# Reading a nanobody interface through its mutants

The target is a bacterial DUF2750 domain-containing protein, or possibly one domain of it: MLTLTRIQIEKLTKAEGRRRYEYSVKKIVDWEVAWGLYDDGWIMGADDNENPIFPLWPARQLAELCAIGDWKNCLTKEIDLDYLMDDLLPNLIDDEINLGIFGVLDRTDTPVVKPADFLRDLTAECDRY

The starting binder is a nanobody: QVQLVESGGGLVQAGGSLRLSCAASGFISGIYRRHWYRQAPGKEREWVAAISLSGGVIHYADSVKGRFTISRDNAKNTVYLQMNSLKPEDTAVYYCNVTGLKDKDNSYDYWGQGTQVTVSS

A model of the two together, with the target as the first chain:
């Protein structure tokens, strides 16, 4: 399980959205796990048009920072890489649900990506090993 | 627990229209689709239409294509079935249904109690 220091968390949460996306792809593949929010099922965010967005983080600690407000009673839950690539992402593709990668409170630059694009990026990263 | 309640059924002349509603009480989490099914007396229950959580993926049974429209209102947690050009063979109890995945290991399948639609000739 990826474990971050307080200084690492501060640095990452101040990084630009594109850098947070690239970091997430690398760490999810490296550690073979991603993190979501869960309350008797996966919790969805929404964009400005009320379209559902699946929120995803490369580390539990980063997801926990967002478990406040309406999400204060949510749990952080791991998503193993095999499940992410072979099951979750195909379901999001079939239903045309985008992902929000490494969201940070009070930032408007969360990377929102199509699940097919995210699956392609994860696959490319996996092929580097 | 999620409760599904259908409304809007009734008696209508052939060629007429009805709009069914299915309200969900409680929060539905996970990746899911909302469905309409129907069951005529003495027949097997048949699938009618589906709409994804996003509202962007919509499917219809061939028997209703071009006549029925499924839609959703996320603010009201409600799905609709607009039924136009109704035929006597559309007479059935209409059920709403939600199916989905809570996570890797858990799925769900919730049903409403149904609403009667009767199409007279």
């Amino acid at each position: 399980m990826l474990t971050l220091t307080r200084i690492q968390i501060e640095k990452l949460t101040k990084a630009e959205g594109r850098r947070r996306y690239e970091y997430s792809v690398k760490k999810i593949v490296d550690w073979e796990v991603a993190w979501g929010l869960y309350d008797d099922g996966w919790i969805m965010g929404a964009d400005d048009n009320e379209n559902p967005i699946f929120p995803l983080w490369p580390a539990r600690q980063l997801a926990e920072l967002c478990a406040i407000g309406d999400w204060k009673n949510c749990l952080t839950k791991e998503i193993d890489l095999d499940y992410l690539m072979d099951d979750l992402l195909p379901n999001l593709i079939d239903d045309e649900i985008n992902l929000g990668i490494f969201g940070v409170l009070d930032r408007t630059d969360t990377p929102v990506v199509k699940p097919a694009d995210f699956l392609r990026d994860l696959t490319a990263e996996c092929d580097r090993y | 627990q999620v409760q599904l309640v259908e409304s809007g059924g009734g008696l209508v002349q052939a060629g007429g229209s009805l709009r069914l509603s299915c309200a969900a009480s409680g929060f539905i989490s996970g990746i899911y689709r909302r469905h309409w099914y129907r069951q005529a007396p003495g027949k097997e229950r048949e699938w009618v239409a589906a709409i994804s959580l996003s509202g962007g993926v919509i499917h219809y049974a061939d028997s209703v294509k071009g006549r029925f429209t499924i839609s959703r209102d996320n603010a009201k947690n409600t799905v609709y079935l607009q039924m136009n050009s109704l035929k006597p063979e559309d007479t059935a109890v209409y059920y709403c249904n939600v199916t989905g995945l809570k996570d890797k290991d858990n799925s769900y399948d919730y049903w409403g109690q149904g609403t009667q639609v009767t199409v007279s000739s």

The site on the target includes helix residues such as Y83, D87, L92 and D95, strand residues such as Y38, P52 and D80, and the loop stretches D39 to M44 and E96 to I97. The nanobody meets it with all three binding loops, CDR1, CDR2 and CDR3. Positions are numbered sequentially along each chain, without an antibody numbering scheme.

All structures and binding outcomes here come from computation, and none has been measured. Each mutant is made from the best design so far and compared with it.

## 1. What does V to S at position 57 do?

This mutant comes out behind the starting design in the prediction. V57, in the binder's CDR2, rests against target D95 and E96, whereas serine only grazes D94 and E96. Binder Y108 gains a hydrogen bond to the backbone of target D40, but that apparently does not make up for valine's packing. V57 stays.

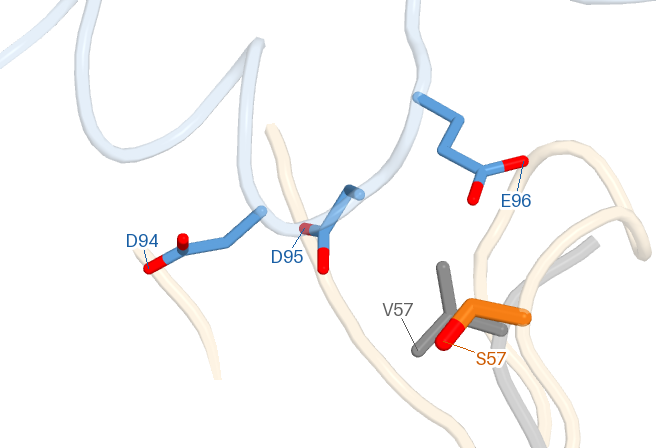
V to S at position 57, with the old side chain in gray, the new one in orange, and target D94, D95 and E96 in blue. In every panel, a dashed line is a polar contact in that particular model; the text counts only contacts that most of the models share.

## 2. How do G to W at position 30 and I to Y at position 31 fare together?

In the prediction, the pair comes out far behind. In CDR1, G30 forms a backbone-to-backbone hydrogen bond with target W42, and I31 makes a hydrophobic contact with target L92. With both replaced, the binder cannot be placed reliably. The aromatic rings may crowd a close-fitting surface, though their separate effects are unknown. Neither is kept.

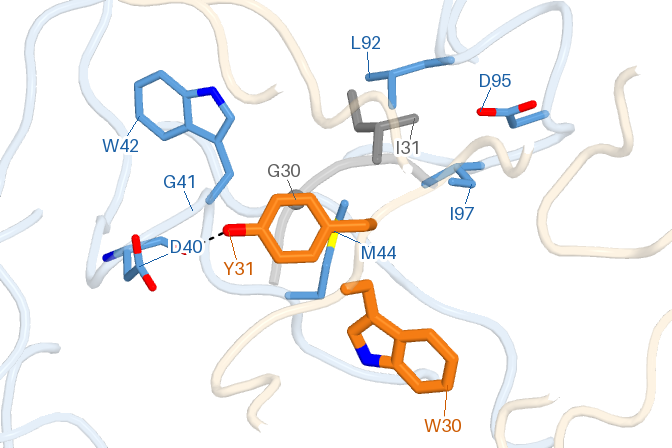
G to W at position 30 and I to Y at position 31, with target residues including W42, M44 and L92.

## 3. What follows from L to K at position 101?

The mutant comes out ahead in the prediction. Leucine at this CDR3 position only brushes target N91, while lysine forms a salt bridge with D87 on a target helix. A flexible, positive side chain plausibly suits this acidic surface better than a hydrophobic one with little to lean on. K101 joins the best design so far.

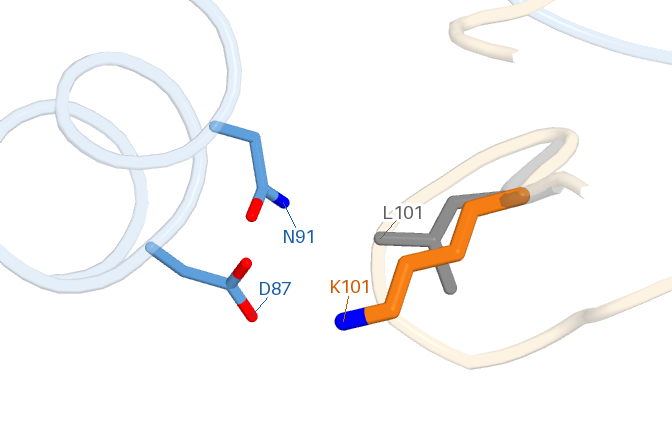
L to K at position 101, with target D87 and N91.

## 4. What happens with K to V at position 104?

Valine comes out far behind in the prediction. K104, in CDR3, forms a salt bridge with target D80, lies against target Y83, and hydrogen bonds to that tyrosine through its own backbone. Valine preserves the Y83 contacts but has no charge to offer D80, which points to the salt bridge as the important loss. K104 stays.

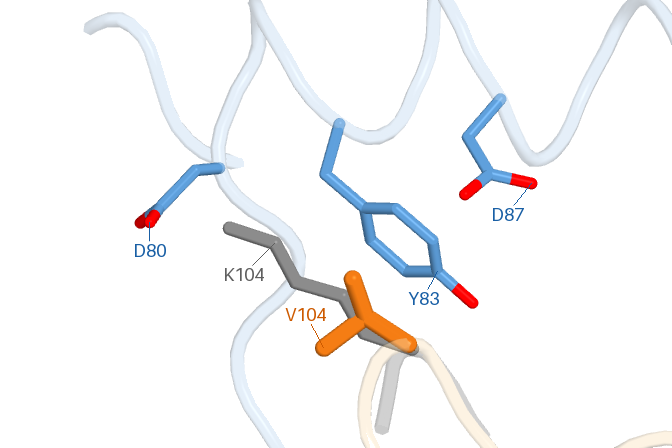
K to V at position 104, with target D80, Y83 and D87.

## 5. How does D to L at position 103 fare?

The prediction puts this mutant far behind. D103, in CDR3, hydrogen bonds to target Y38 and nestles against both Y38 and W42. Leucine is of similar size but its side chain cannot hydrogen bond, and the mutant has no dependable modelled pose. Despite its aromatic neighbours, the position seems to need a polar group, and D103 is retained.

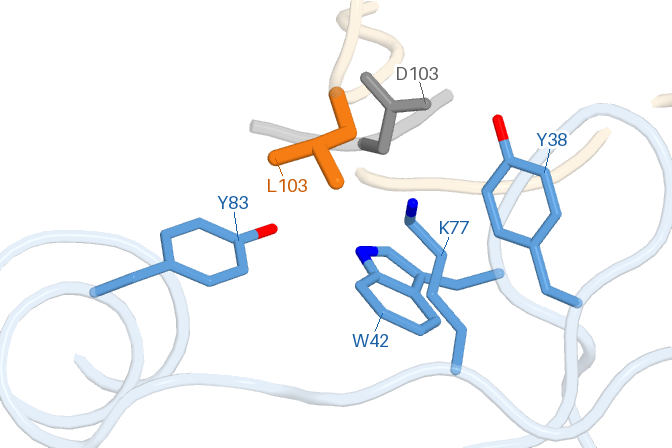
D to L at position 103, laid onto the earlier design's pose, with target Y38, W42, K77 and Y83.

## 6. What about D to Y at position 103?

Tyrosine also comes out far behind in the prediction and is dropped. No trustworthy pose emerges to show what replaces aspartate's contacts with target Y38 and W42. Tyrosine can hydrogen bond, but its hydroxyl sits at the end of a large, uncharged ring, so a polar group alone is probably not enough.

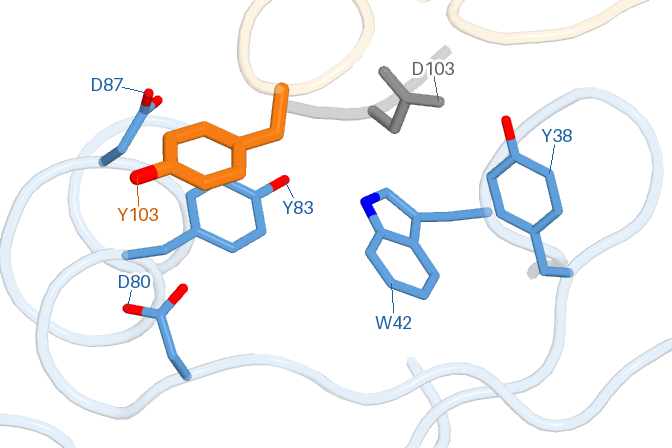
D to Y at position 103, laid onto the earlier design's pose, with target residues including Y38, W42 and Y83.

## 7. What does G to T at position 30 do?

It leaves the design far behind in the prediction. Threonine touches target G41 and hydrogen bonds to the backbone of target W42, but glycine's backbone-to-backbone pairing is gone. Next door, binder S29 loses its hydrogen bond to target D40 and its contact with G41. Even a modest side chain appears to displace this part of CDR1, and G30 stays.

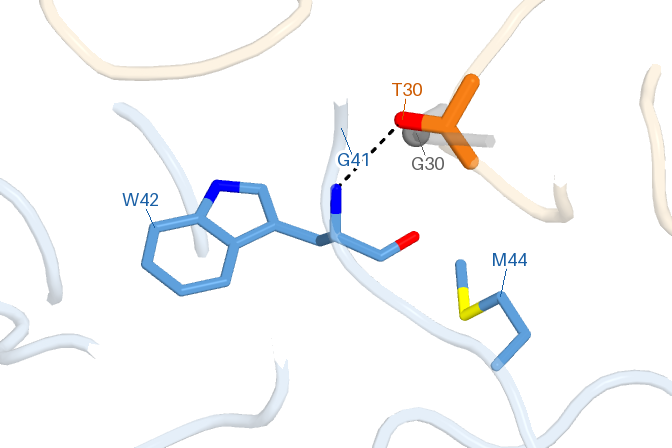
G to T at position 30, with target G41, W42 and M44.

## 8. What comes of K to Y at position 101 with Y to F at position 108?

The mutant comes out about level in the prediction, and neither CDR3 substitution is kept. Y101 gives up the salt bridge with target D87 and finds no lasting partner, while position 108 has none before or after. Elsewhere, binder S29 shifts its hydrogen bond from the backbone of target D40 to that of D39, and binder I31 gains contact with target M44.

The D87 salt bridge therefore looks dispensable, at least in this pair. Other changes may offset its loss, or part of lysine's earlier benefit may have come from removing leucine.

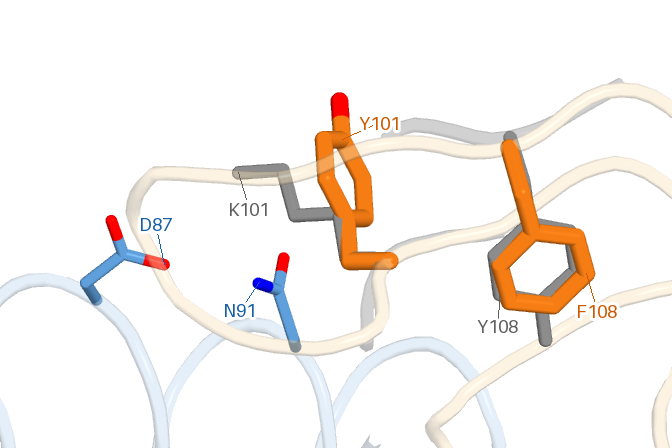
K to Y at position 101 and Y to F at position 108, with target D87 and N91.

## 9. What happens with K to E at position 102?

This charge reversal comes out far behind in the prediction. K102, in CDR3, lies along target D40 and G41, forms a salt bridge with D40, and pairs its backbone with that of target W42. The mutant's placement is uncertain, but glutamate would bring a negative charge toward D40, likely turning attraction into repulsion. K102 stays.

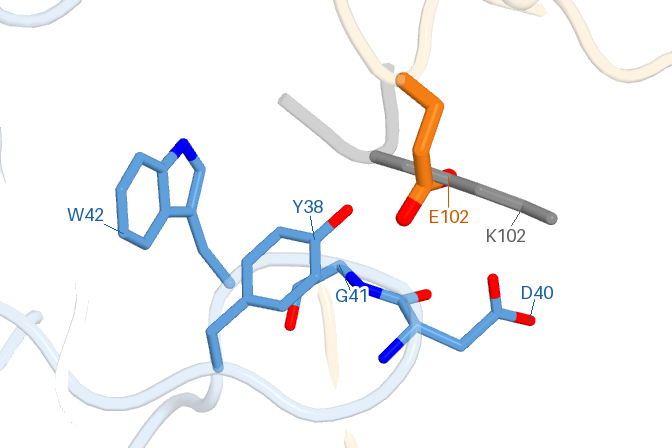
K to E at position 102, laid onto the earlier design's pose, with target Y38, D40, G41 and W42.

## 10. How do G to N at position 30 and R to Y at position 33 fare?

Together they come out far behind in the prediction, and both are discarded. Beforehand, G30 bonds to the backbone of target W42, while R33, also in CDR1, leans on target D95 and forms a salt bridge with it. Afterward, the binder has no reliable pose. Asparagine may crowd the backbone contact and tyrosine removes a positive charge, so either or both could be responsible.

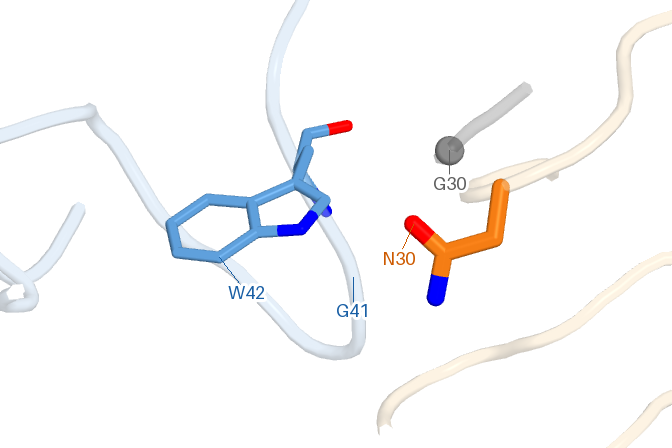
G to N at position 30, laid onto the earlier design's pose, with target G41 and W42.

## 11. What follows from S to P at position 54?

In the prediction, proline comes out far behind. S54, in CDR2, touches target P52 and hydrogen bonds to the backbone of target D95. Proline keeps the P52 contact and adds target I97, but cannot donate a hydrogen bond. Its binder neighbour L53 loses its packing against target M44, P52 and I97, although binder D103 gains contact with target K77.

The rigid ring probably reshapes CDR2 and draws L53 off its hydrophobic patch. S54 is retained.

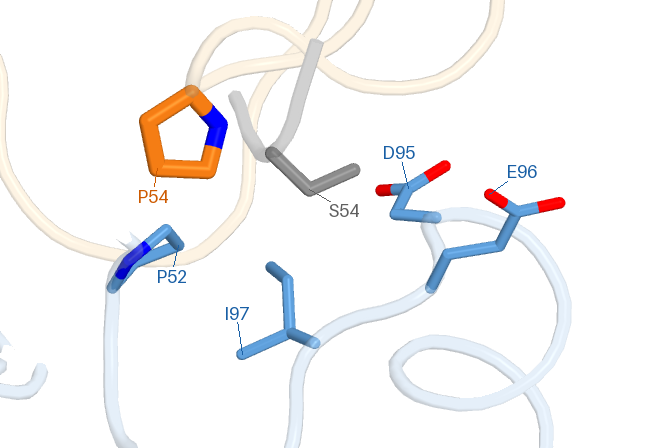
S to P at position 54, with target P52, D95, E96 and I97.

## 12. What about G to V at position 30?

The mutant comes out far behind in the prediction and is set aside. Glycine pairs with the backbone of target W42, whereas valine yields no convincing pose. Every replacement tried here, alone or in a pair, fits the idea that CDR1 needs the small size or backbone freedom of glycine.

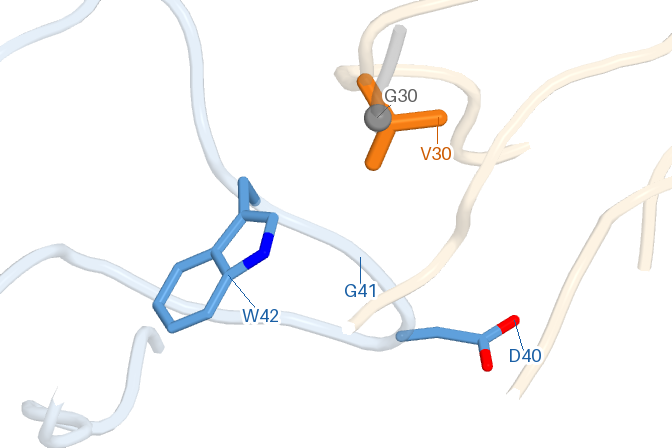
G to V at position 30, with target D40, G41 and W42.

## 13. What do S to K at position 29 and Y to L at position 32 do together?

These CDR1 substitutions come out behind in the prediction. S29 touches target G41 and hydrogen bonds to the backbone of target D40. Lysine bonds to the backbone of target D39 instead, forms a salt bridge with that residue, and lies against D39, G41 and I43. Position 32 only skims target D95 in either form, and binder I31 gains contacts with target N91 and D95.

The added contacts do not explain the result. Y32 might help support the binder's own loop, but the pair cannot show that. Neither substitution is kept.

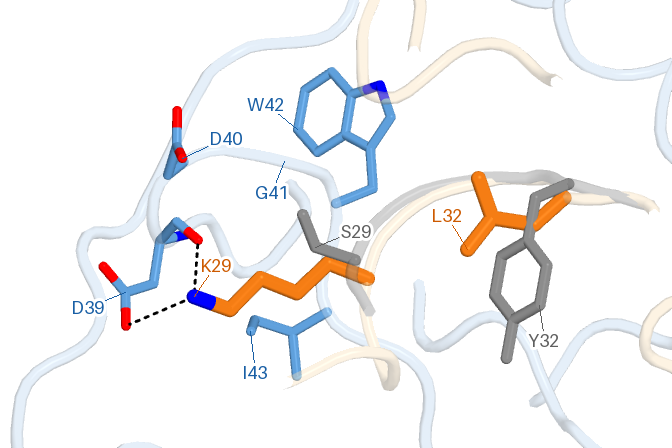
S to K at position 29 and Y to L at position 32, with target D39 through I43.

## 14. How does D to E at position 103 fare?

Glutamate comes out behind in the prediction, though by less than leucine or tyrosine. It keeps the hydrogen bond to target Y38 and the packing against Y38 and W42, and adds a salt bridge with target K77. The contacts alone do not account for the setback, but the longer side chain may fit with some strain. A short carboxylate seems to suit this spot, and D103 stays.

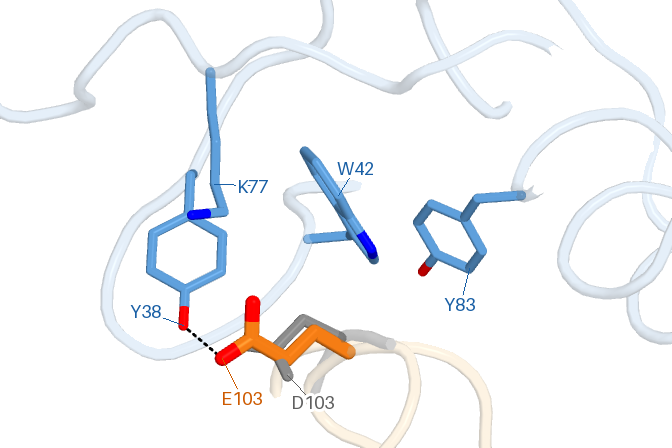
D to E at position 103, with target Y38, W42, K77 and Y83.

## 15. What comes of S to G at position 52 with K to R at position 104?

The prediction puts this pair ahead, and both substitutions are carried forward. In CDR2, glycine gives up serine's contact with target D95. In CDR3, arginine keeps lysine's salt bridge with target D80 and its contacts with target Y83. Binder I31 gains packing against target M44 and D95, and binder R33 gains a hydrogen bond to the backbone of target D94, while binder S54 loses its bond to D95.

Arginine's broad charged group may suit D80, or glycine may let the neighbouring CDR1 settle closer. Neither substitution is tested alone, so the credit belongs to the pair.

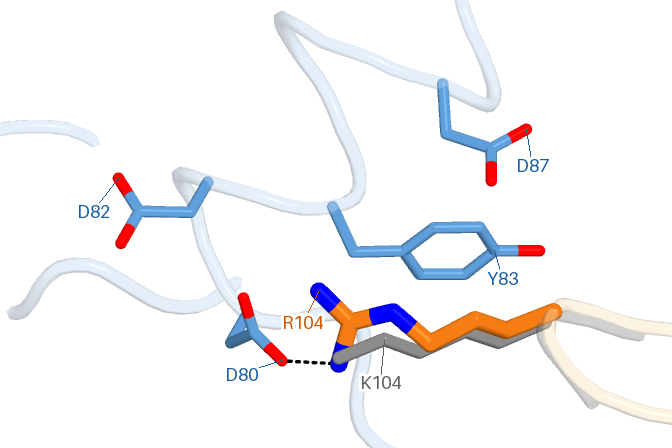
K to R at position 104, with target D80, D82, Y83 and D87.

## 16. What does Y to M at position 108 do?

Methionine comes out ahead in the prediction and is kept. Neither residue at this CDR3 position makes a persistent contact with the target, so direct contacts do not explain the gain. Elsewhere, binder S29 moves its hydrogen bond from the backbone of target D40 to that of D39, binder I31 reaches target N91, and binder S54 bonds to the backbone of target E96. The effect may be indirect, through the way the loops sit.

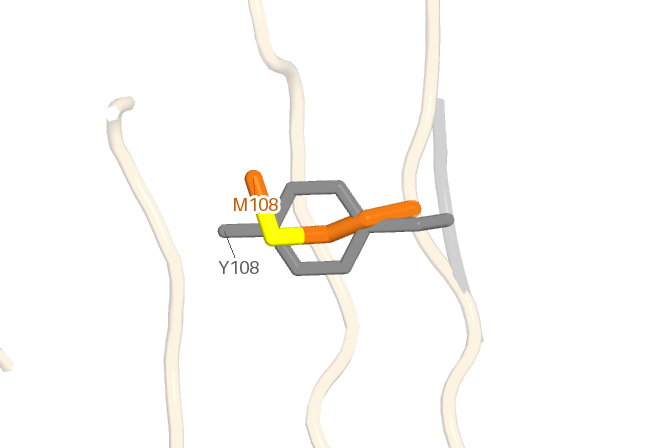
Y to M at position 108, with no target residue close enough to be drawn.

## The final design and what this target wants

The best design overall comes out far ahead of the start in the prediction, and its interface is modelled with confidence. It carries S to G at position 52, L to K at position 101, K to R at position 104 and Y to M at position 108.

Its sequence is: QVQLVESGGGLVQAGGSLRLSCAASGFISGIYRRHWYRQAPGKEREWVAAIGLSGGVIHYADSVKGRFTISRDNAKNTVYLQMNSLKPEDTAVYYCNVTGKKDRDNSMDYWGQGTQVTVSS

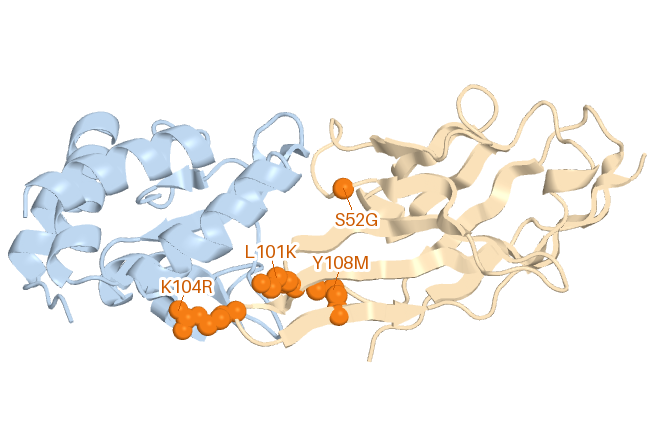
The whole final complex, with the target in pale blue, the binder in pale orange, and side chains that differ from the start as orange spheres.

The predictions favor positive side chains facing the target's aspartates. The clearest cases are binder K102 opposite D40 and lysine or arginine at binder position 104 opposite D80. Binder R33 and K101 pair with target D95 and D87, though the evidence that they are needed is weaker. Amid these positive charges, binder position 103 does best as aspartate, fitted against target Y38 and W42.

They also favor glycine at binder position 30, paired with the backbone of target W42, and serine over proline at position 54. Hydrophobic binder residues supply packing: F27 against target I43, I31 against M44 and L92, L53 against P52 and I97, and V57 against D95 and E96. Off the contact surface, methionine is preferred to tyrosine at binder position 108.

On these predictions, a binder should avoid a side chain at position 30, proline at 54, serine at 57, a negative charge at 102, a longer or uncharged residue at 103, and loss of the positive charge at 104.